The binder covers a largely helical surface of an acyl-CoA dehydrogenase from Pseudomonadota. Leucine, methionine, valine, alanine and tyrosine side chains give this patch a nonpolar character, while arginines and glutamates offer polar partners. The binder is a helical miniprotein of 63 residues. Every structure and outcome here is computed, and none is measured.

Target sequence: MGLEHGVAALCAEGAGAMEKLIEITAEYLGTRQQFGKPLASFQALQHRMADMLVQKELALSMAYVAVQALDEADPAARRRMLSAAKVTLARAGRFVGQQAVQLHGGMGMTDELSVGDYFKRLTMLDQLLGDSDYHLQRFGEVMEA

Starting binder sequence: MNKEVIELLDKLVDALEKGSGTSKDELKTLEADFDKIKNDPNVPKPILRALAIMLQFVKKLVQ

In silico complex, binder last:
Amino acid sequence: MGLEHGVAALCAEGAGAMEKLIEITAEYLGTRQQFGKPLASFQALQHRMADMLVQKELALSMAYVAVQALDEADPAARRRMLSAAKVTLARAGRFVGQQAVQLHGGMGMTDELSVGDYFKRLTMLDQLLGDSDYHLQRFGEVMEA
Amino acid sequence: MNKEVIELLDKLVDALEKGSGTSKDELKTLEADFDKIKNDPNVPKPILRALAIMLQFVKKLVQ
């Protein structure tokens, strides 16, 4: 169905946006300095970047699940796969987007980088993927089954 | 796709949504379910990766 293909496409787009946002943030941390060292050299920021990467890896894997769902003949199984992809993609995107903005800090508003644009893209995808009526109906079915 | 894989996927997503509401007993069950399928050659590697990552997140939430 067209809606299901749209979900798979949005998941793939979301994973790509996360990947690009991580690249932008890594570049920023590598060039921005504090205490005479690049921000990327501080272990706390390295840990946050690693967390973003794990979230993106989950998102990529779940985009794969969404594509696989398009070939699933059982409608209930297909809906469960797509719902799982939507939930995990939205959560990963929220995490990556929020971390990227926070890591850019006050400089994020003064930078010429596209951090804000990718954050807005992830926020839009979150809203499109997380339609509450559609999402709640799917989880209700899983809990009763 | 294998029904056990889809069911584990659903359980892990639910556990992520519950957050700290997931019990240690639930985590133990999720770990056992993953162990049953982690070496199954019929489960695509990207799916195993997703399940493994979600299990790691649930472990952090339960700690």

The binder meets the target mainly through two helices. Helix 1 runs along the target from Ala77 to Arg91, and helix 3 covers the stretch from Val54 to Tyr64. Each variant applies its swaps to the current lead, the best binder so far, which is initially the starting design. Swaps are carried forward only if the variant improves on that lead.

Against the target, the Lys11Ala + Ile53Leu variant is predicted to perform worse than the current lead. Binder Lys11 has no steady partner, whereas Ile53 in helix 3 rests against target Glu57 and Leu58. Leucine branches differently and may fit less well, but the variant cannot be placed reliably, so its contacts are unknown.

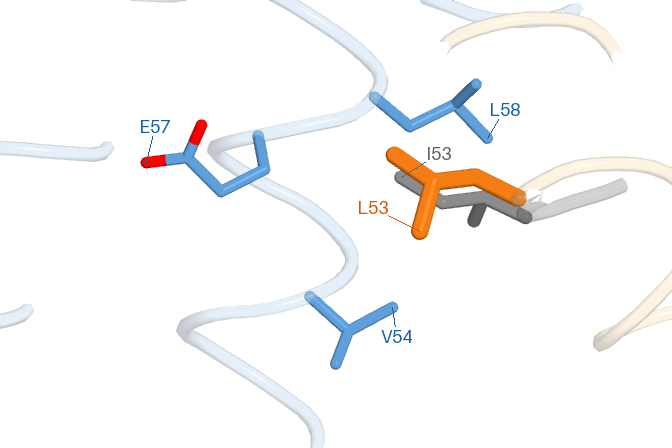
Ile53Leu is shown with the old side chain in gray, the new one in orange, and target Val54, Glu57 and Leu58 in blue. Dashes in these pictures mark polar contacts in a single prediction; only those that persist from model to model count as bonds in the text.

Ile47Arg + Ala50Gly is modelled as a probable large impairment. In the lead, these helix 3 residues touch target Tyr64 and Met62, respectively. Arginine brings charge to a nonpolar contact, while glycine removes a methyl group and tends to loosen helices. Either could explain why no dependable binding mode emerges.

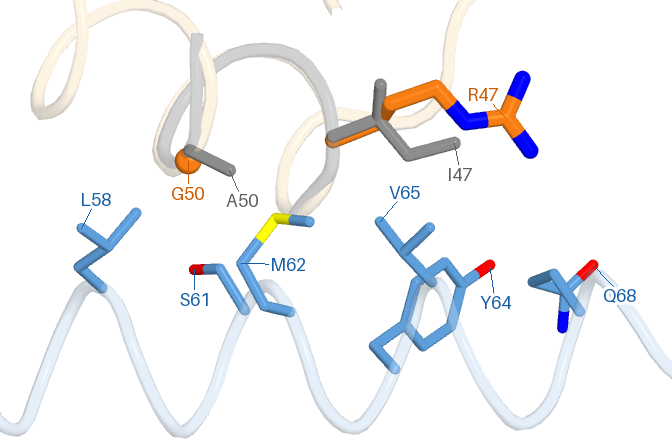
Ile47Arg + Ala50Gly is overlaid on the lead's pose, beside target Met62 and Tyr64.

The Ala50Gln + Phe57Ile variant is expected to bind much more weakly than the current lead. Its placement is uncertain, but glutamine may crowd target Met62, and isoleucine may not cover target Val54, Gln55 and Leu58 as the phenylalanine ring does.

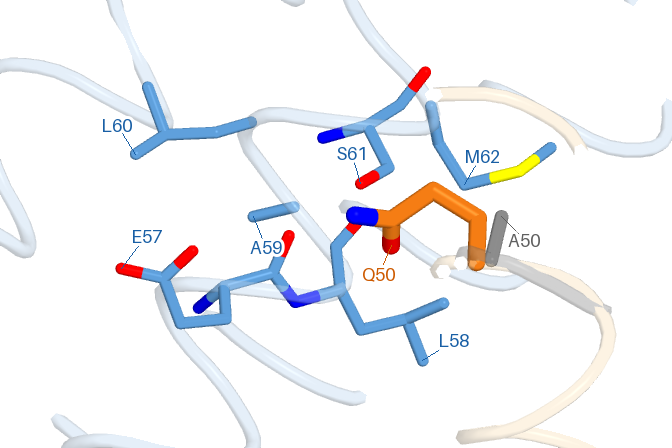
Ala50Gln is overlaid on the lead's pose, near target Leu58, Ser61 and Met62.

Against the target, Leu9Met + Pro46Asn is predicted to fare worse than the current lead. Binder Leu9 reaches from helix 1 to target Met62 and Ala84, and binder Pro46, early in helix 3, lies against target Tyr64. The new contacts are unresolved, though a flexible methionine or a polar asparagine could suit these nonpolar partners less well.

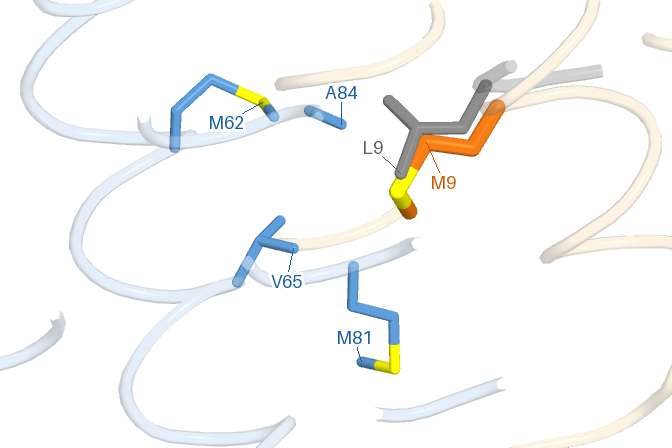
Leu9Met is shown among target Met62, Val65, Met81 and Ala84.

For Val13Ile + Ala50Tyr, the prediction is a large impairment. Binder Val13 sits against target Ala84 and Val87, and binder Ala50 against target Met62. Both swaps add bulk where the chains already meet, tyrosine especially, so crowding is a plausible reason that the variant finds no convincing fit.

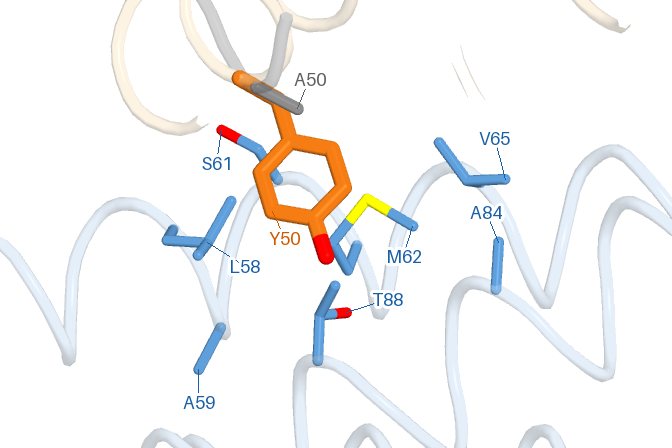
Ala50Tyr is overlaid on the lead's pose, among target Leu58, Met62, Ala84 and Thr88.

The Ile6Met + Ile53Tyr variant is expected to show weaker binding than the current lead. Binder Ile6 in helix 1 nestles among target Ala77, Arg80 and Met81. Methionine adds flexibility there, and tyrosine may be too large for the space beside target Glu57 and Leu58. Without a reliable complex, both ideas remain inferences.

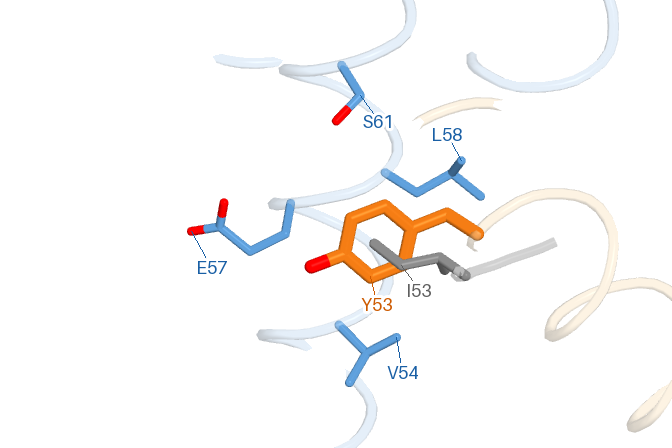
Ile53Tyr is shown with target Val54, Glu57, Leu58 and Ser61.

Against the target, Met1Gln + Glu17Ser + Ile47Val is computed to perform worse than the current lead. Binder Met1, in the opening loop, touches target Met81 and makes a backbone hydrogen bond with target Glu72. Binder Glu17 and Ile47 meet target Val87 and Tyr64, respectively. Each swap gives up nonpolar surface, which may thin these contacts, although the new interface is undetermined.

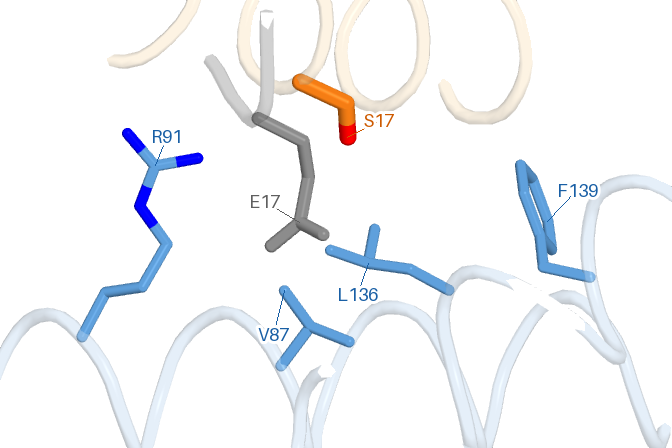
Glu17Ser is shown near target Val87 and Arg91.

Glu7Tyr + Arg49Ala + Phe57Tyr is modelled as a probable impairment. Binder Glu7 only grazes target Arg80, and binder Arg49 brushes target Glu57 and Ser61, yet each offers a complementary charge that the variant loses. Tyrosine at position 57 also adds a hydroxyl that could be costly to bury near target Val54 and Leu58. The variant's orientation is too uncertain to separate these effects.

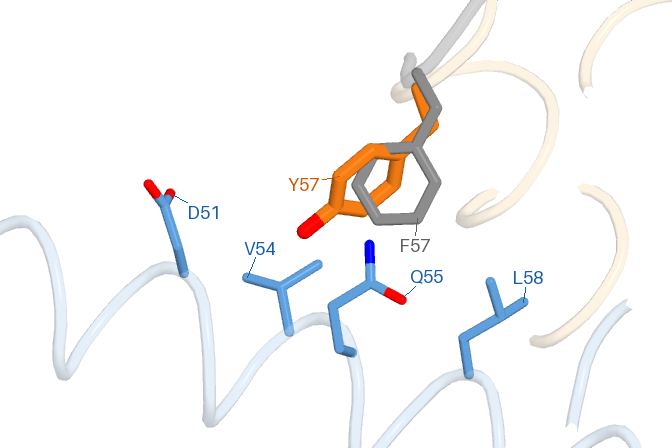
Phe57Tyr is shown with target Asp51, Val54, Gln55 and Leu58.

The Asp10Asn + Arg49Lys + Ala50Gly variant is expected to bind far more weakly than the current lead. Binder Asp10 in helix 1 forms a salt bridge with target Arg80, which neutral asparagine cannot reproduce. Lysine preserves the charge at position 49, but glycine again removes the methyl group facing target Met62. No trustworthy complex emerges to show which change matters most.

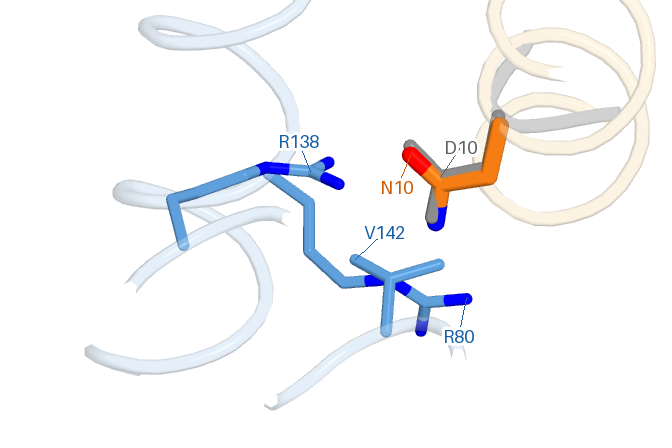
Asp10Asn is overlaid on the lead's pose, near target Arg80, Arg138 and Val142.

Against the target, Asp10Asn + Glu17Val + Pro46Arg is predicted to do worse than the current lead. Its contacts cannot be assigned, but the charge at position 10 that pairs with target Arg80 is again missing. In addition, valine is a poorer helix former than the glutamate beside target Val87, and a long arginine replaces the compact proline against target Tyr64.

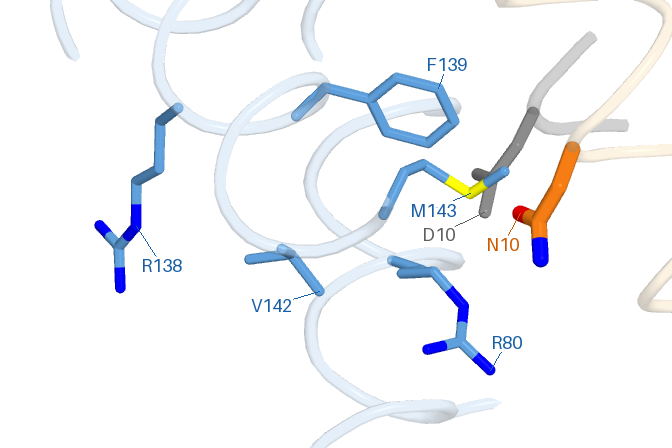
Asp10Asn is shown with target Arg80, Arg138 and Phe139.

For Pro46Ser + Ala50Pro, the computed outcome is a probable impairment. Serine gives up the ring that meets target Tyr64. Proline is often tolerated at the start of a helix, but at position 50, facing target Met62, it may disrupt the backbone hydrogen bonds of helix 3. The variant has no well-defined position on the target.

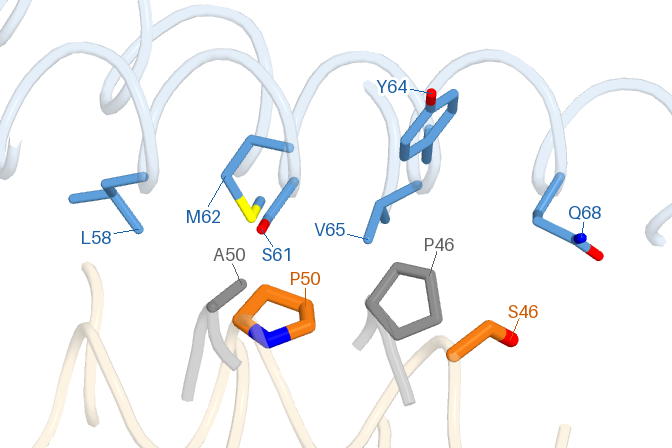
Pro46Ser + Ala50Pro is shown beside target Ser61, Met62 and Tyr64.

The Asp10Ala + Pro46Ile + Ile53Val variant is expected to show much weaker binding than the current lead. It removes the salt-bridge partner of target Arg80, reshapes the residue facing target Tyr64, and shortens the one facing target Glu57 and Leu58. These costs may add up, though the resulting interface is unresolved.

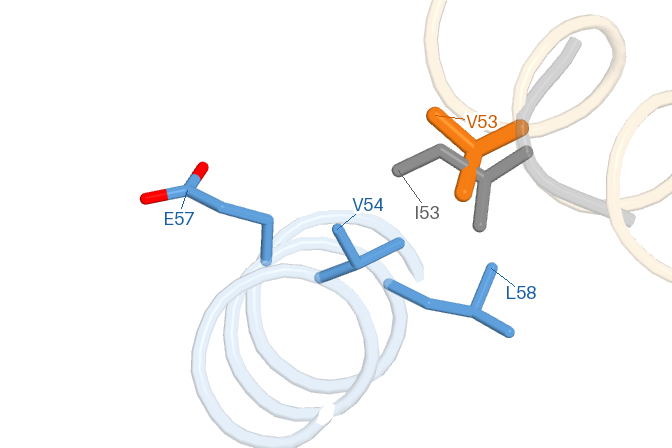
Ile53Val is shown with target Val54, Glu57 and Leu58.

Against the target, Ile6Gln + Leu9Ile + Leu16Phe is predicted to perform far worse than the current lead, which is still the starting design. Glutamine brings polarity near target Ala77 and Met81, and isoleucine changes the shape presented to target Met62 and Ala84. Phenylalanine enlarges a residue that makes a backbone hydrogen bond with target Arg91. Any of these could unsettle helix 1, and the variant cannot be positioned with confidence.

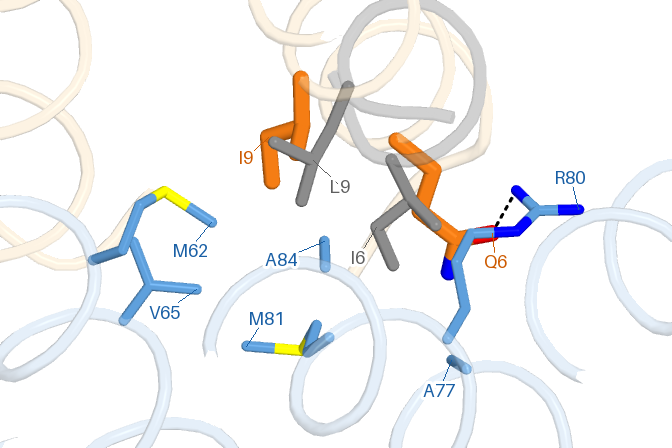
Ile6Gln + Leu9Ile is shown among target Met62, Ala77, Arg80, Met81 and Ala84.

Ile6Leu + Leu16Ile + Leu61Asp is modelled as a probable large improvement and becomes the current lead. Binder Leu6 keeps the contacts with target Ala77 and Arg80 but loses the one with Met81. Binder Ile16 only skims target Arg91, without the earlier backbone hydrogen bond, and position 61 in helix 3 has no steady partner before or after. The contacts do not explain the gain, and no single swap can take the credit.

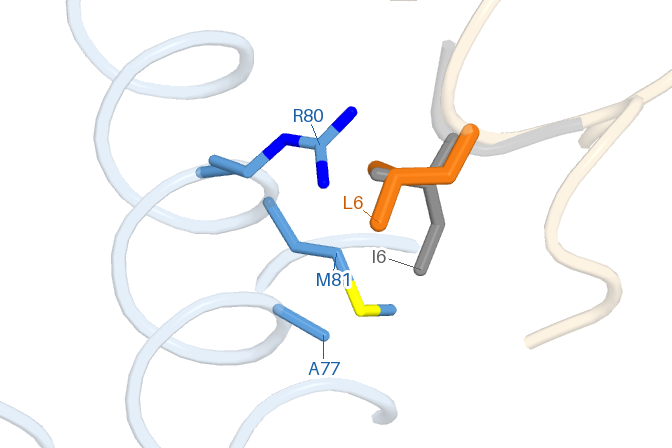
Ile6Leu is shown with target Ala77, Arg80 and Met81.

The Glu7Asp + Lys11Ala variant is expected to bind more strongly than the current lead, and both swaps are kept. Where binder Glu7 only grazes target Arg80, Asp7 forms a salt bridge, perhaps because the shorter side chain positions its carboxylate better. Position 11 still has no steady target contact. The bridge is an attractive explanation, especially as Lys11Ala also appears in an earlier, poorer variant, but neither swap is tested alone.

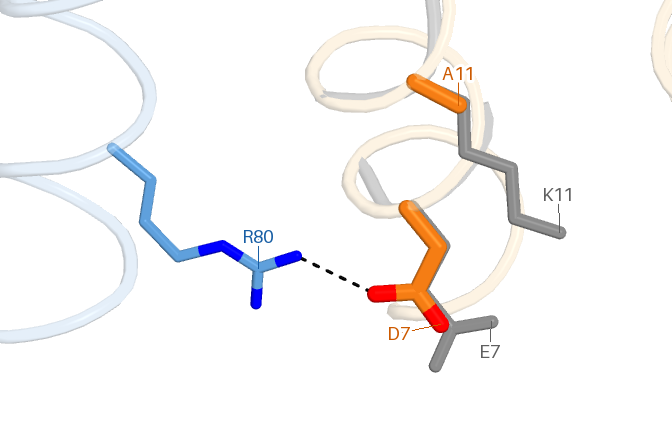
Glu7Asp + Lys11Ala is shown with target Arg80.

Against the target, Lys3Glu + Leu9Phe is predicted to fare far worse than this new lead. Binder Lys3 in helix 1 makes no steady target contact, although reversing its charge could still matter. Phenylalanine may be too bulky for the space that leucine fills by target Met62 and Ala84, but no reliable complex is available to check this.

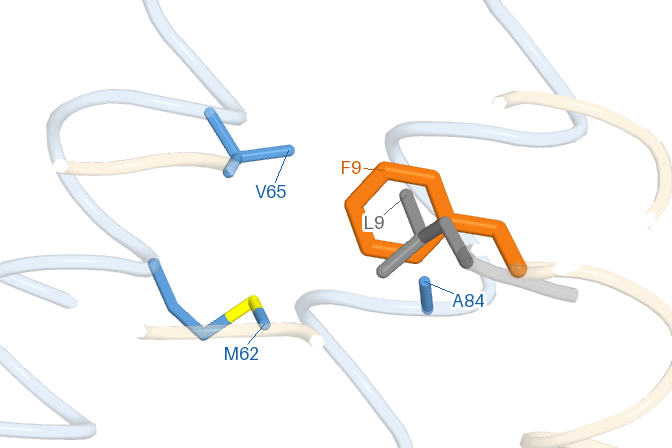
Leu9Phe is shown with target Met62, Val65 and Ala84.

For Leu9Phe + Pro46Gly, the prediction is a large impairment. Binder Phe9 keeps target Ala84 but trades Met62 for Val65. Gly46 hardly reaches target Tyr64 and lacks the backbone hydrogen bond to target Ser61 that Pro46 makes in the lead.

Elsewhere, binder Leu6 gains a contact with target Met81 and a backbone hydrogen bond to Arg80, and binder Ile47 reaches target Gln68. However, binder Pro44, Ala50 and Ile53 lose target Tyr64, Met62 and Glu57, respectively. This suggests that the binder shifts on the target. Both Phe9 variants fare poorly, which casts suspicion on the ring, although each carries a second swap.

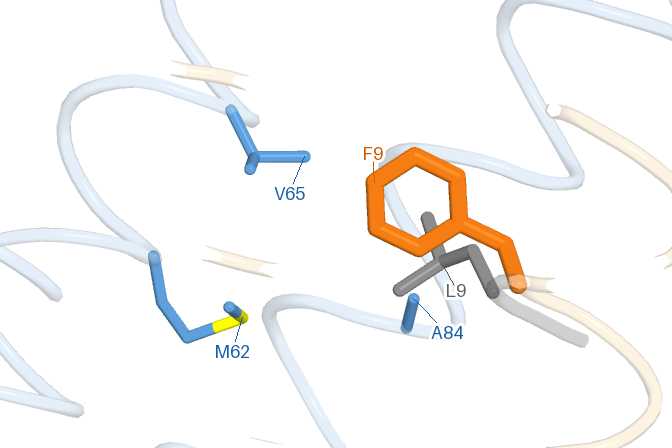
Leu9Phe in this variant is shown beside target Met62, Val65 and Ala84.

The best design overall carries Ile6Leu + Glu7Asp + Lys11Ala + Leu16Ile + Leu61Asp. It is predicted to be far better than the starting design, and its interface is modelled with confidence.

Final binder sequence: MNKEVLDLLDALVDAIEKGSGTSKDELKTLEADFDKIKNDPNVPKPILRALAIMLQFVKKDVQ

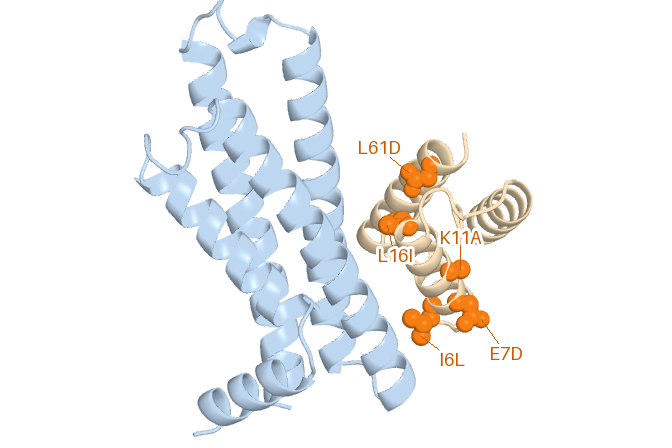
The final complex shows the target in pale blue and the binder in pale orange, with side chains that differ from the start as orange spheres.

For this target, the predictions favor closely fitted nonpolar side chains, supported by the acidic binder residues Asp7 and Asp10 facing target Arg80. Helix 1 supplies medium-sized aliphatic groups: Leu6 for target Ala77 and Arg80, Leu9 for Met62 and Ala84, Val13 for Ala84 and Val87, and Ile16, which rests against Arg91 in the final model. Binder Pro44, Pro46 and Ile47 gather around target Tyr64, and the small Ala50 meets target Met62. Binder Ile53, Met54 and the aromatic Phe57 cover target Leu58.

Because the swaps always come in groups, the cautions are inferences. The predictions disfavor replacing binder Ala50 with glycine, proline or a bulky residue, neutralizing Asp10, exchanging Pro46, and reshaping Leu9, Ile47, Ile53 or Phe57, even with side chains of similar chemistry.